Reshaping a minibinder against a bacterial DUF3127 protein

The starting design was a 65-residue, three-helix minibinder lying across the strands of a bacterial DUF3127 domain-containing protein. All structures here were modelled, and the effects on binding were computed from them, not measured.

Target sequence: MKILGRIAEIKGSQQVSDTFRKRSFVVEYAENPQFPEYISFELIQDRCELLDSFQPGQEVEVSFNLKGRKWVNPEGETKYFNSLQAWRIEVPNNNGEQMPAIESSTSANNSMNDEDDLPF

Starting binder: NEEEEEEEIDEMYMFALQVFEFLAEEVGGLTRSDFRYLIRLIENPDTDFEEALSKFYLIIKKRKQ

Folding the sequences together gives this model.
Amino acid sequence: MKILGRIAEIKGSQQVSDTFRKRSFVVEYAENPQFPEYISFELIQDRCELLDSFQPGQEVEVSFNLKGRKWVNPEGETKYFNSLQAWRIEVPNNNGEQMPAIESSTSANNSMNDEDDLPF
Amino acid sequence: NEEEEEEEIDEMYMFALQVFEFLAEEVGGLTRSDFRYLIRLIENPDTDFEEALSKFYLIIKKRKQ
Repeated sequence: MKILGRIAEIKGSQQVSDTFRKRSFVVEYAENPQFPEYISFELIQDRCELLDSFQPGQEVEVSFNLKGRKWVNPEGETKYFNSLQAWRIEVPNNNGEQMPAIESSTSANNSMNDEDDLPF
Repeated sequence: NEEEEEEEIDEMYMFALQVFEFLAEEVGGLTRSDFRYLIRLIENPDTDFEEALSKFYLIIKKRKQ
């Protein structure tokens, strides 16, 4: 799953044990600008470092897995836990999905180096 | 395989953390010593993971913070 949003918060890495670490961050997802959603994501292990290249306020595309757990406690009560585990964070393509134009023969070679900051 | 085993271990820690946060909210807070105790319980090779969670739950509820 993937969303486009803006980083609202980056939390510090947490060393949970000698062999496990995690890092949380929050993305503002506002497909409708009047109704923003604030979505918490988790990064685990080496993926904690994915945020080292990003700052709050930056627009990003986040690829993630939806994780869910059912827990029945010793009193027989059932609890459900959800998490969004990010596995990729990227700078979005400014031209979006509508520009596969690099494969096309170009009519103007001079413009490609100055204005073609395409994501690759 | 080795990659699937690592993912299972990672998910055990994530699940344990979610249980810890749930209990902390339910009883009005938990300490760093409580957190270390949970980690010790789930890392004990003689204890099944779900048994470790149940032990932690019962100890915390018995204290009734």

Helix 1 supplied most of the interface. Binder D10, Y13 and M14 gathered around target F20, while binder F15, V19 and F22 met the aromatic rings of target W71 and F81. Helix 2 touched target V16, and helix 3 reached the target loop containing P74 and E75. Each variant was made by substitution in the best binder so far, called the template.

The first variant was F22A/I39F/Y57T. Binder F22 had rested against target W71, K79 and F81, I39 had grazed target V16 and S17, and Y57 had hydrogen-bonded to target N73 and E75. The combination was predicted to be damaging. A22 reached only target F81, and T57 made neither hydrogen bond, losses that apparently outweighed new salt bridges from binder K61.

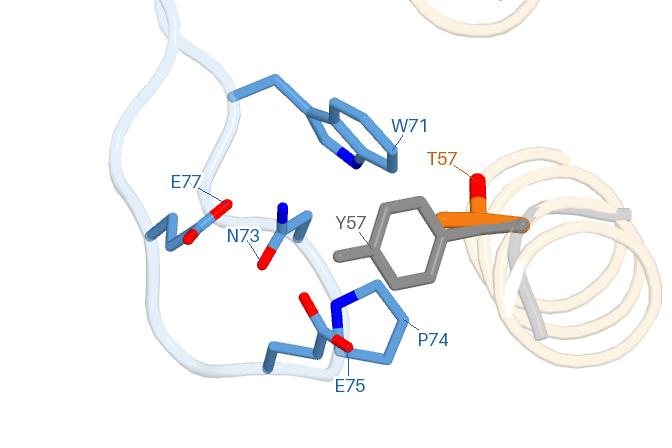
Y57T near target W71, N73 and E75, with the old side chain gray, the new one orange and target residues blue. Here and below, any dashes link polar atoms that lie close in one sampled model; the text follows the consensus of the predictions, so the two can differ.

Y13H/M14F/L17M altered helix 1, where Y13 hydrogen-bonded to target S17, M14 lay among target F20, K22, E42 and I44, and L17 touched target V16 and K22. It was predicted to be deleterious. H13 lost target S17, while the other two kept their partners. The missing bond, or a rigid ring replacing flexible methionine, may have been responsible.

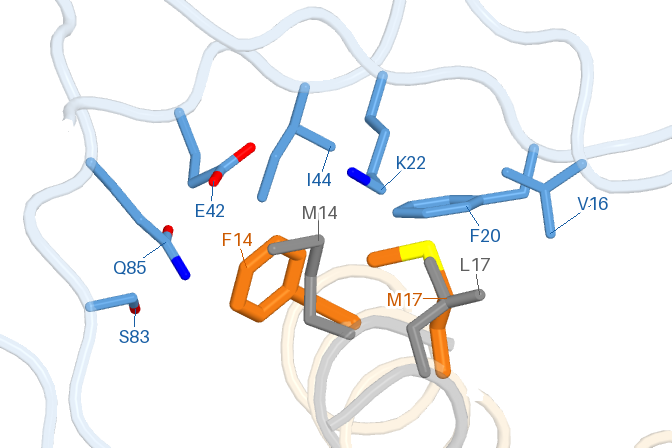
M14F and L17M with target V16, F20, K22 and I44.

In D10N/F22Y, the original aspartate had touched target F20 and I44 and hydrogen-bonded to target Q45, and the phenylalanine had met target W71, K79 and F81. The pair was predicted to be neutral and was not kept. The hydrogen bond and ring contacts survived, as might be expected from such similar shapes.

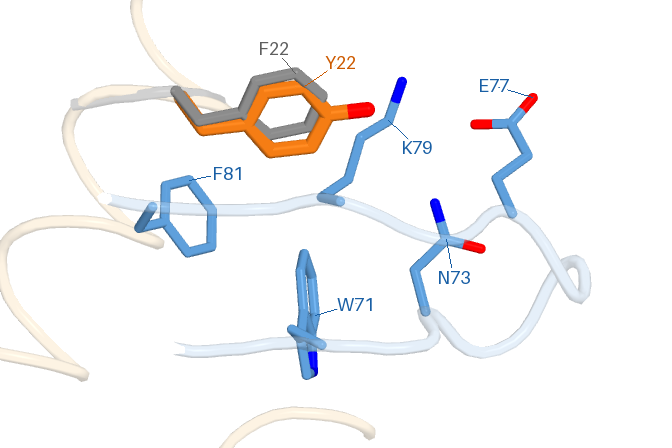
F22Y with target W71, K79 and F81.

M12D/L58Y replaced a methionine with no consistent target contact and a leucine resting on target P74. Predicted to be tolerated, it left the template unchanged. Y58 stayed on the proline, and binder D12 and E11 formed salt bridges with target R69 and K67, respectively. Such pairs may add little when water competes for them.

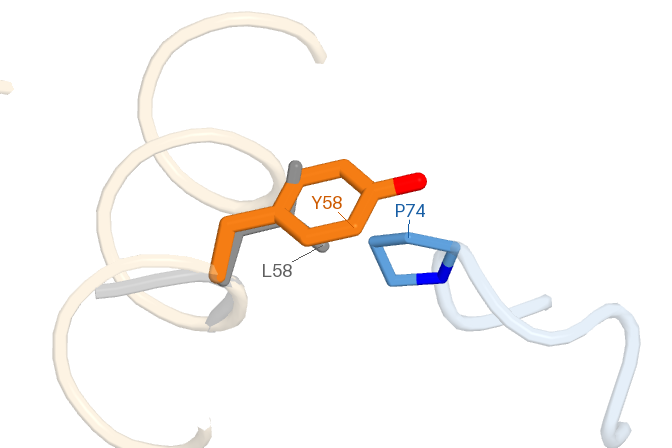
L58Y with target P74.

D10Y/M12L/Y57E changed the aspartate beside target Q45, the unengaged methionine and the tyrosine bonded to target N73 and E75. The effect was predicted to be damaging. Y10 kept its partners, but E57 brought a negative charge close to target E75, a plausible source of repulsion. Helix 1 also lost its bond to target S17 and its contact with target V16.

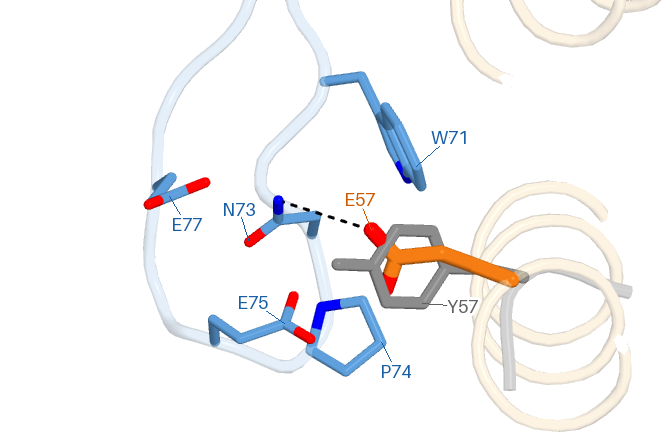
Y57E with target N73, P74 and E75.

Y13F/L17F removed the hydroxyl bonded to target S17 and enlarged the leucine against target V16 and K22. This was predicted to be deleterious. F13 stayed in place without the hydrogen bond, and F17 no longer met target V16. Either loss could have mattered.

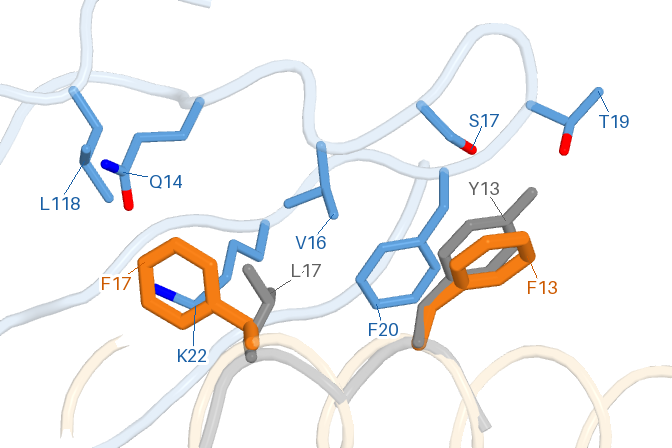
Y13F and L17F with target V16, S17, F20 and K22.

Next came E11R/L17F/I39L. Binder E11 had touched target K67 and hydrogen-bonded to target Q85, while L17 and, more loosely, I39 had bordered target V16. The variant was predicted to be damaging. F17 kept the leucine's partners this time, but R11 lost the glutamate's and approached target R69, suggesting that positive charge suited this basic patch poorly.

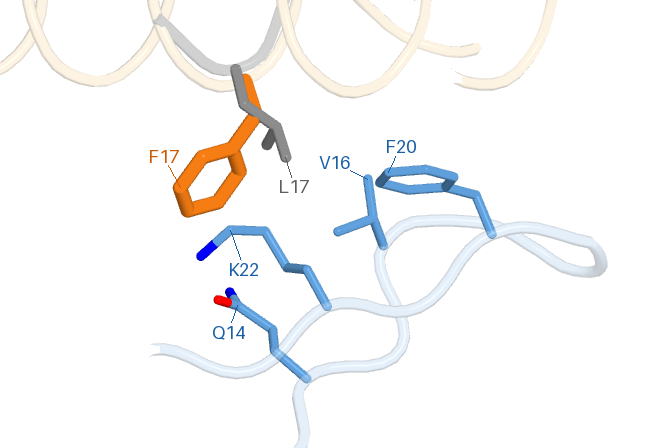
L17F with target V16, F20 and K22.

M14I/F15E/Q18V changed the middle of helix 1. M14 had sat by target F20 and I44, F15 had lain against target R69, W71 and F81, and Q18 had hydrogen-bonded to the backbone of target N82. It was predicted to be severely deleterious. The binder could not be placed reliably, so no contacts explain the result, though a charge facing aromatic rings and the removal of a bonding amide are both plausible causes.

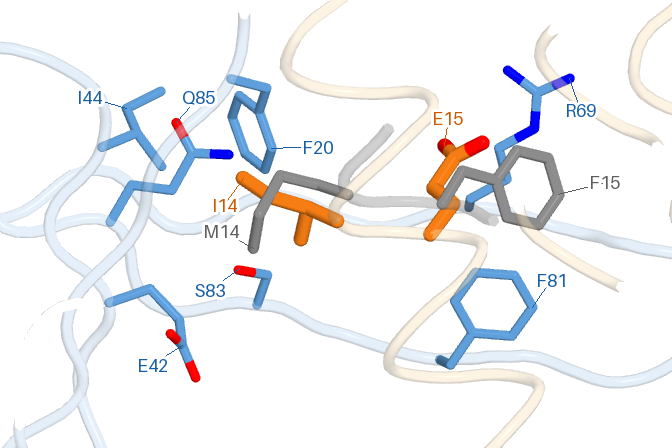
M14I and F15E with target F20, I44, R69 and F81.

E11Q/M14Q put glutamine in place of the glutamate bonded to target Q85 and the methionine among target F20, K22, E42 and I44. Together they were predicted to be damaging. Binder Q11 bonded to target R69 instead, and binder Q14 retained only target F20 and I44. A polar amide probably suited those hydrophobic neighbors less well.

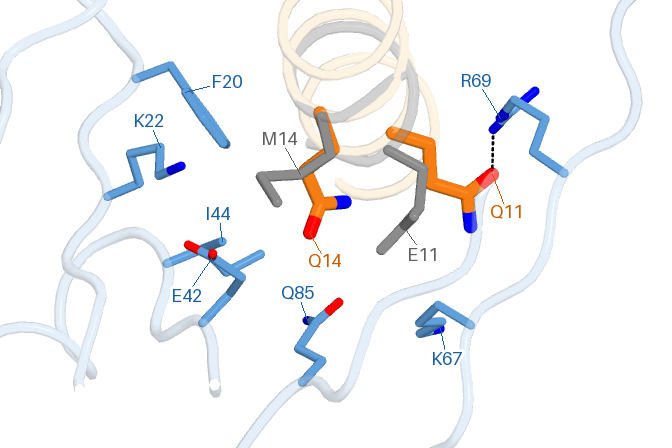
M14Q and E11Q with target F20, I44, R69 and Q85.

F35S/Y57R exchanged the rings lying on target V16 and along target W71, N73, P74 and E75. It was predicted to be strongly damaging. R57 formed a salt bridge with target E75, but both it and binder L58 lost target P74, and S35 left target V16. The charge pair apparently could not replace the lost nonpolar packing.

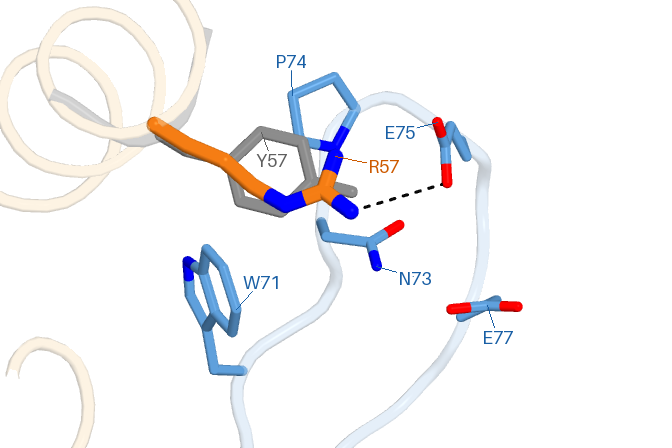
Y57R with target W71, N73, P74 and E75.

V19E/F22Q made polar two residues that both touched target W71 and F81. The change was predicted to be highly deleterious. E19 remained against the rings, while Q22 only brushed target K79 and F81. Shielding a carboxylate from water was probably costly, despite new contacts elsewhere.

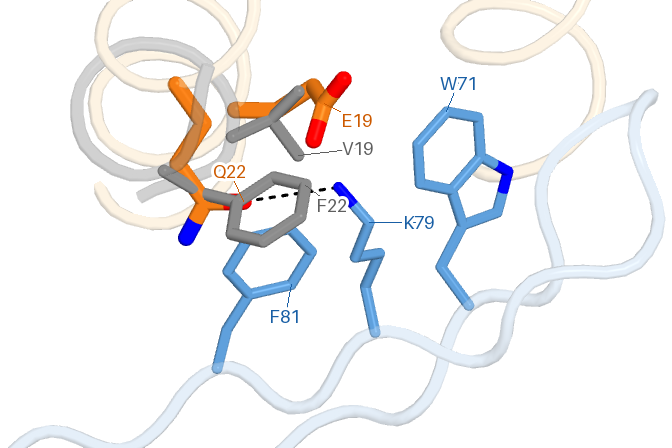
V19E and F22Q with target W71, K79 and F81.

In M14I/L17A/F22Y, the methionine had reached target K22 and E42, the leucine target V16 and K22, and the phenylalanine the target's W71/F81 patch. The set was predicted to be damaging. Y22 preserved its contacts, but I14 held only target F20 and I44, and A17 scarcely reached target K22. The shorter side chains likely left this surface underfilled.

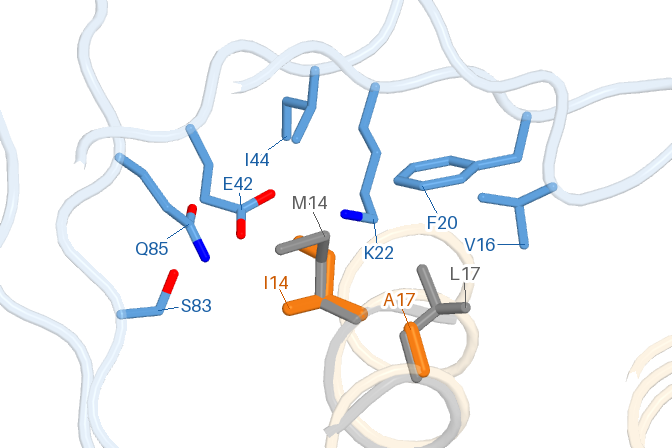
M14I and L17A with target V16, F20, K22 and E42.

D10N/L53A changed the aspartate bonded to target Q45 and a helix 3 leucine that skimmed target W71. It was predicted to be advantageous and became the template. N10 kept target F20 and I44 but lost target Q45. A53 settled against target W71, binder S54 hydrogen-bonded to that tryptophan, and binder F49 met target R69. Since D10N had appeared in a neutral variant, a closer fit allowed by alanine seems the likelier cause, though neither substitution was tested alone.

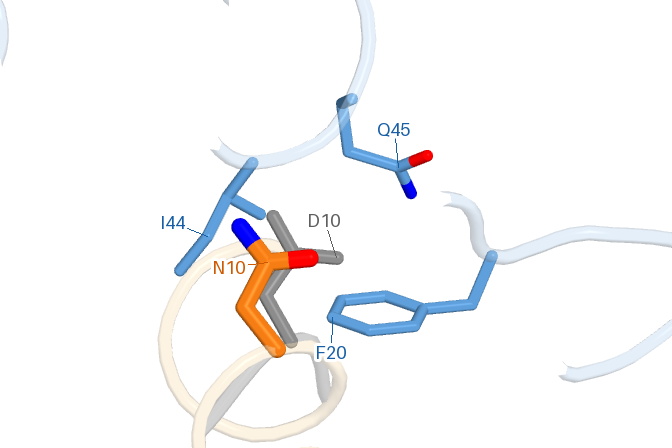
D10N with target F20, I44 and Q45.

F22H/F49A/Y57S replaced three rings in this template: F22 on target K79 and F81, F49 on target R69, and Y57 bonded to target N73 and E75. The trio was predicted to be beneficial and was carried forward. H22 kept both partners, A49 only grazed its arginine, and S57 touched target W71 and P74 without the tyrosine's bonds. Binder K61 formed a salt bridge with target E75, and binder N10 and E11 regained target Q45 and K67. The whole binder may have seated better, although the same bridge had not rescued earlier variants.

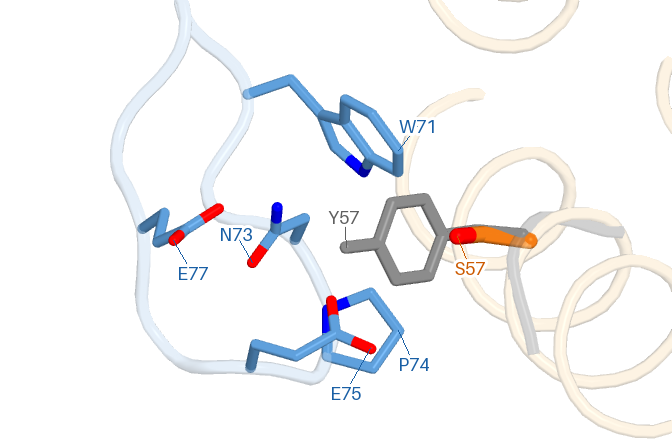
Y57S with target W71, N73, P74 and E75.

Q18G/S57F changed the glutamine that touched target F81 and bonded to the target N82 backbone, along with the serine on target W71 and P74. This was predicted to be deleterious. F57 reached more of the loop, but G18 had no side chain to make the backbone bond, and binder S54 lost its bond to target W71. Those bonds may have mattered more than the added surface.

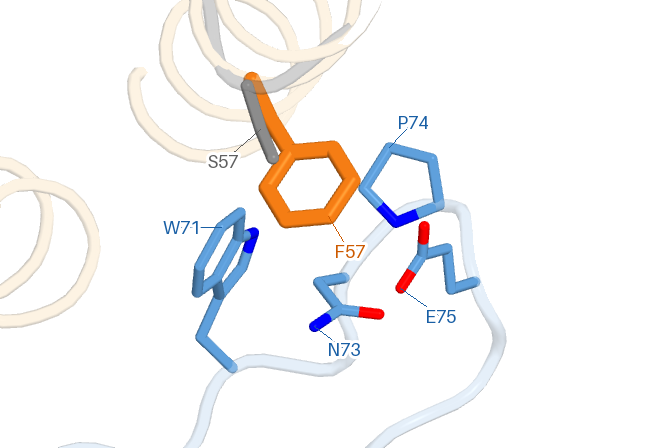
S57F with target W71, N73, P74 and E75.

L17I/Q18G/T47I involved the leucine on target V16 and K22, the same glutamine, and a loop threonine with no lasting target contact. It was predicted to be damaging. I17 kept both partners and I47 remained unengaged, leaving glycine, with its lost bond and weak helix preference, as the main suspect.

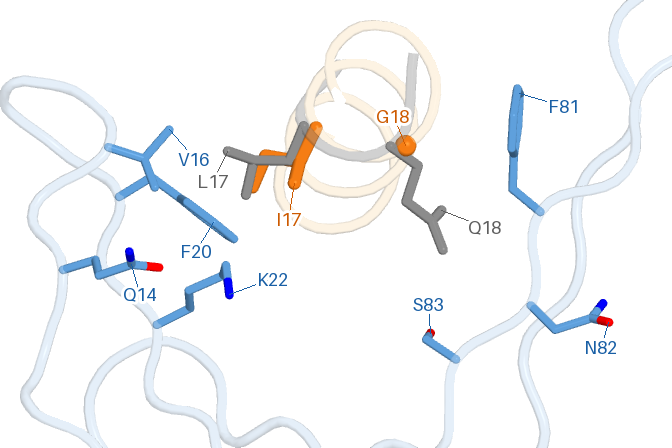
L17I and Q18G with target V16, K22, F81 and N82.

L17I/S54N paired the same substitution beside target V16 and K22 with one at the serine that bonded to target W71 and touched target P74. The result was predicted to be neutral, and the template stood. Both new residues preserved those contacts, strengthening the suspicion that Q18G had caused the preceding losses.

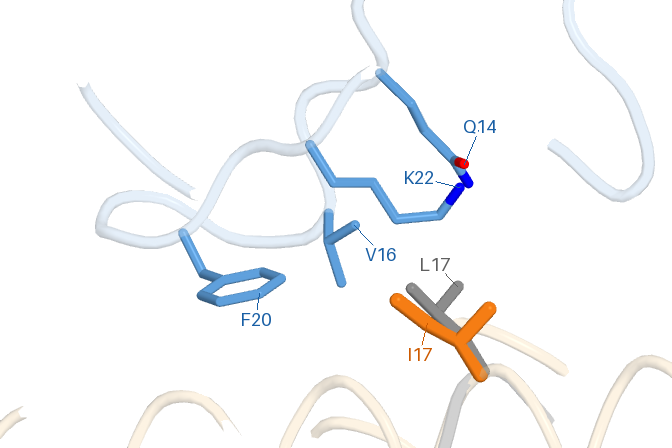
L17I with target V16, F20 and K22.

E11Y/M14V replaced the glutamate by target K67 and Q85 and the methionine on target F20, E42 and I44. The pair was predicted to be severely damaging. Y11 traded target Q85 for backbone hydrogen bonds to target G68 and R69, while V14 made only glancing contacts. Short, branched valine probably could not fill the methionine's site.

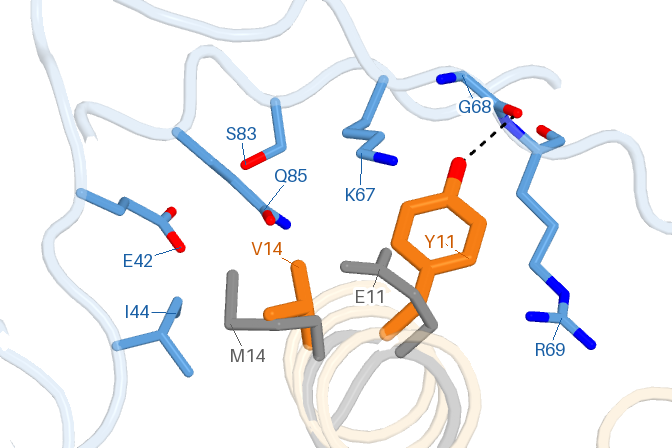
M14V and E11Y with target E42, I44, K67, G68 and R69.

The best design overall carried D10N/F22H/F49A/L53A/Y57S. Together these were predicted to be strongly advantageous over the start, with a confidently modelled interface.

Final binder: NEEEEEEEINEMYMFALQVFEHLAEEVGGLTRSDFRYLIRLIENPDTDAEEAASKFSLIIKKRKQ

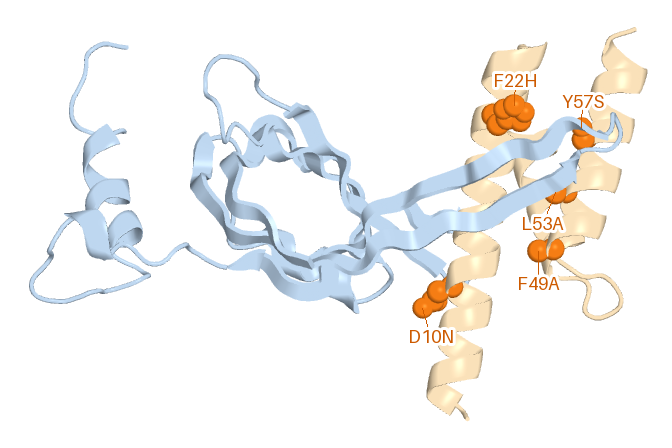
The final complex, with the target pale blue, the binder pale orange and the substituted side chains as orange spheres.

The predictions favor a binder whose first helix presents a hydrophobic face: M14 against target F20 and I44, leucine or isoleucine at 17 against target V16, and F15 and V19 against target W71 and F81. Around that face, they favor hydrogen bonds from binder E11, Y13 and Q18 to target Q85, S17 and the N82 backbone, respectively, and rings at binder positions 22 and 35. On helix 3, the preferred combination has small residues at 49, 53 and 57, serine or asparagine at 54 bonding to target W71, and K61 paired with target E75.

Because substitutions always came in groups, these individual preferences are inferences. The predictions argue against replacing M14, cutting binder positions 17 or 18 down to alanine or glycine, placing acids against the target's aromatic patch, and bringing like charges near target R69 or E75.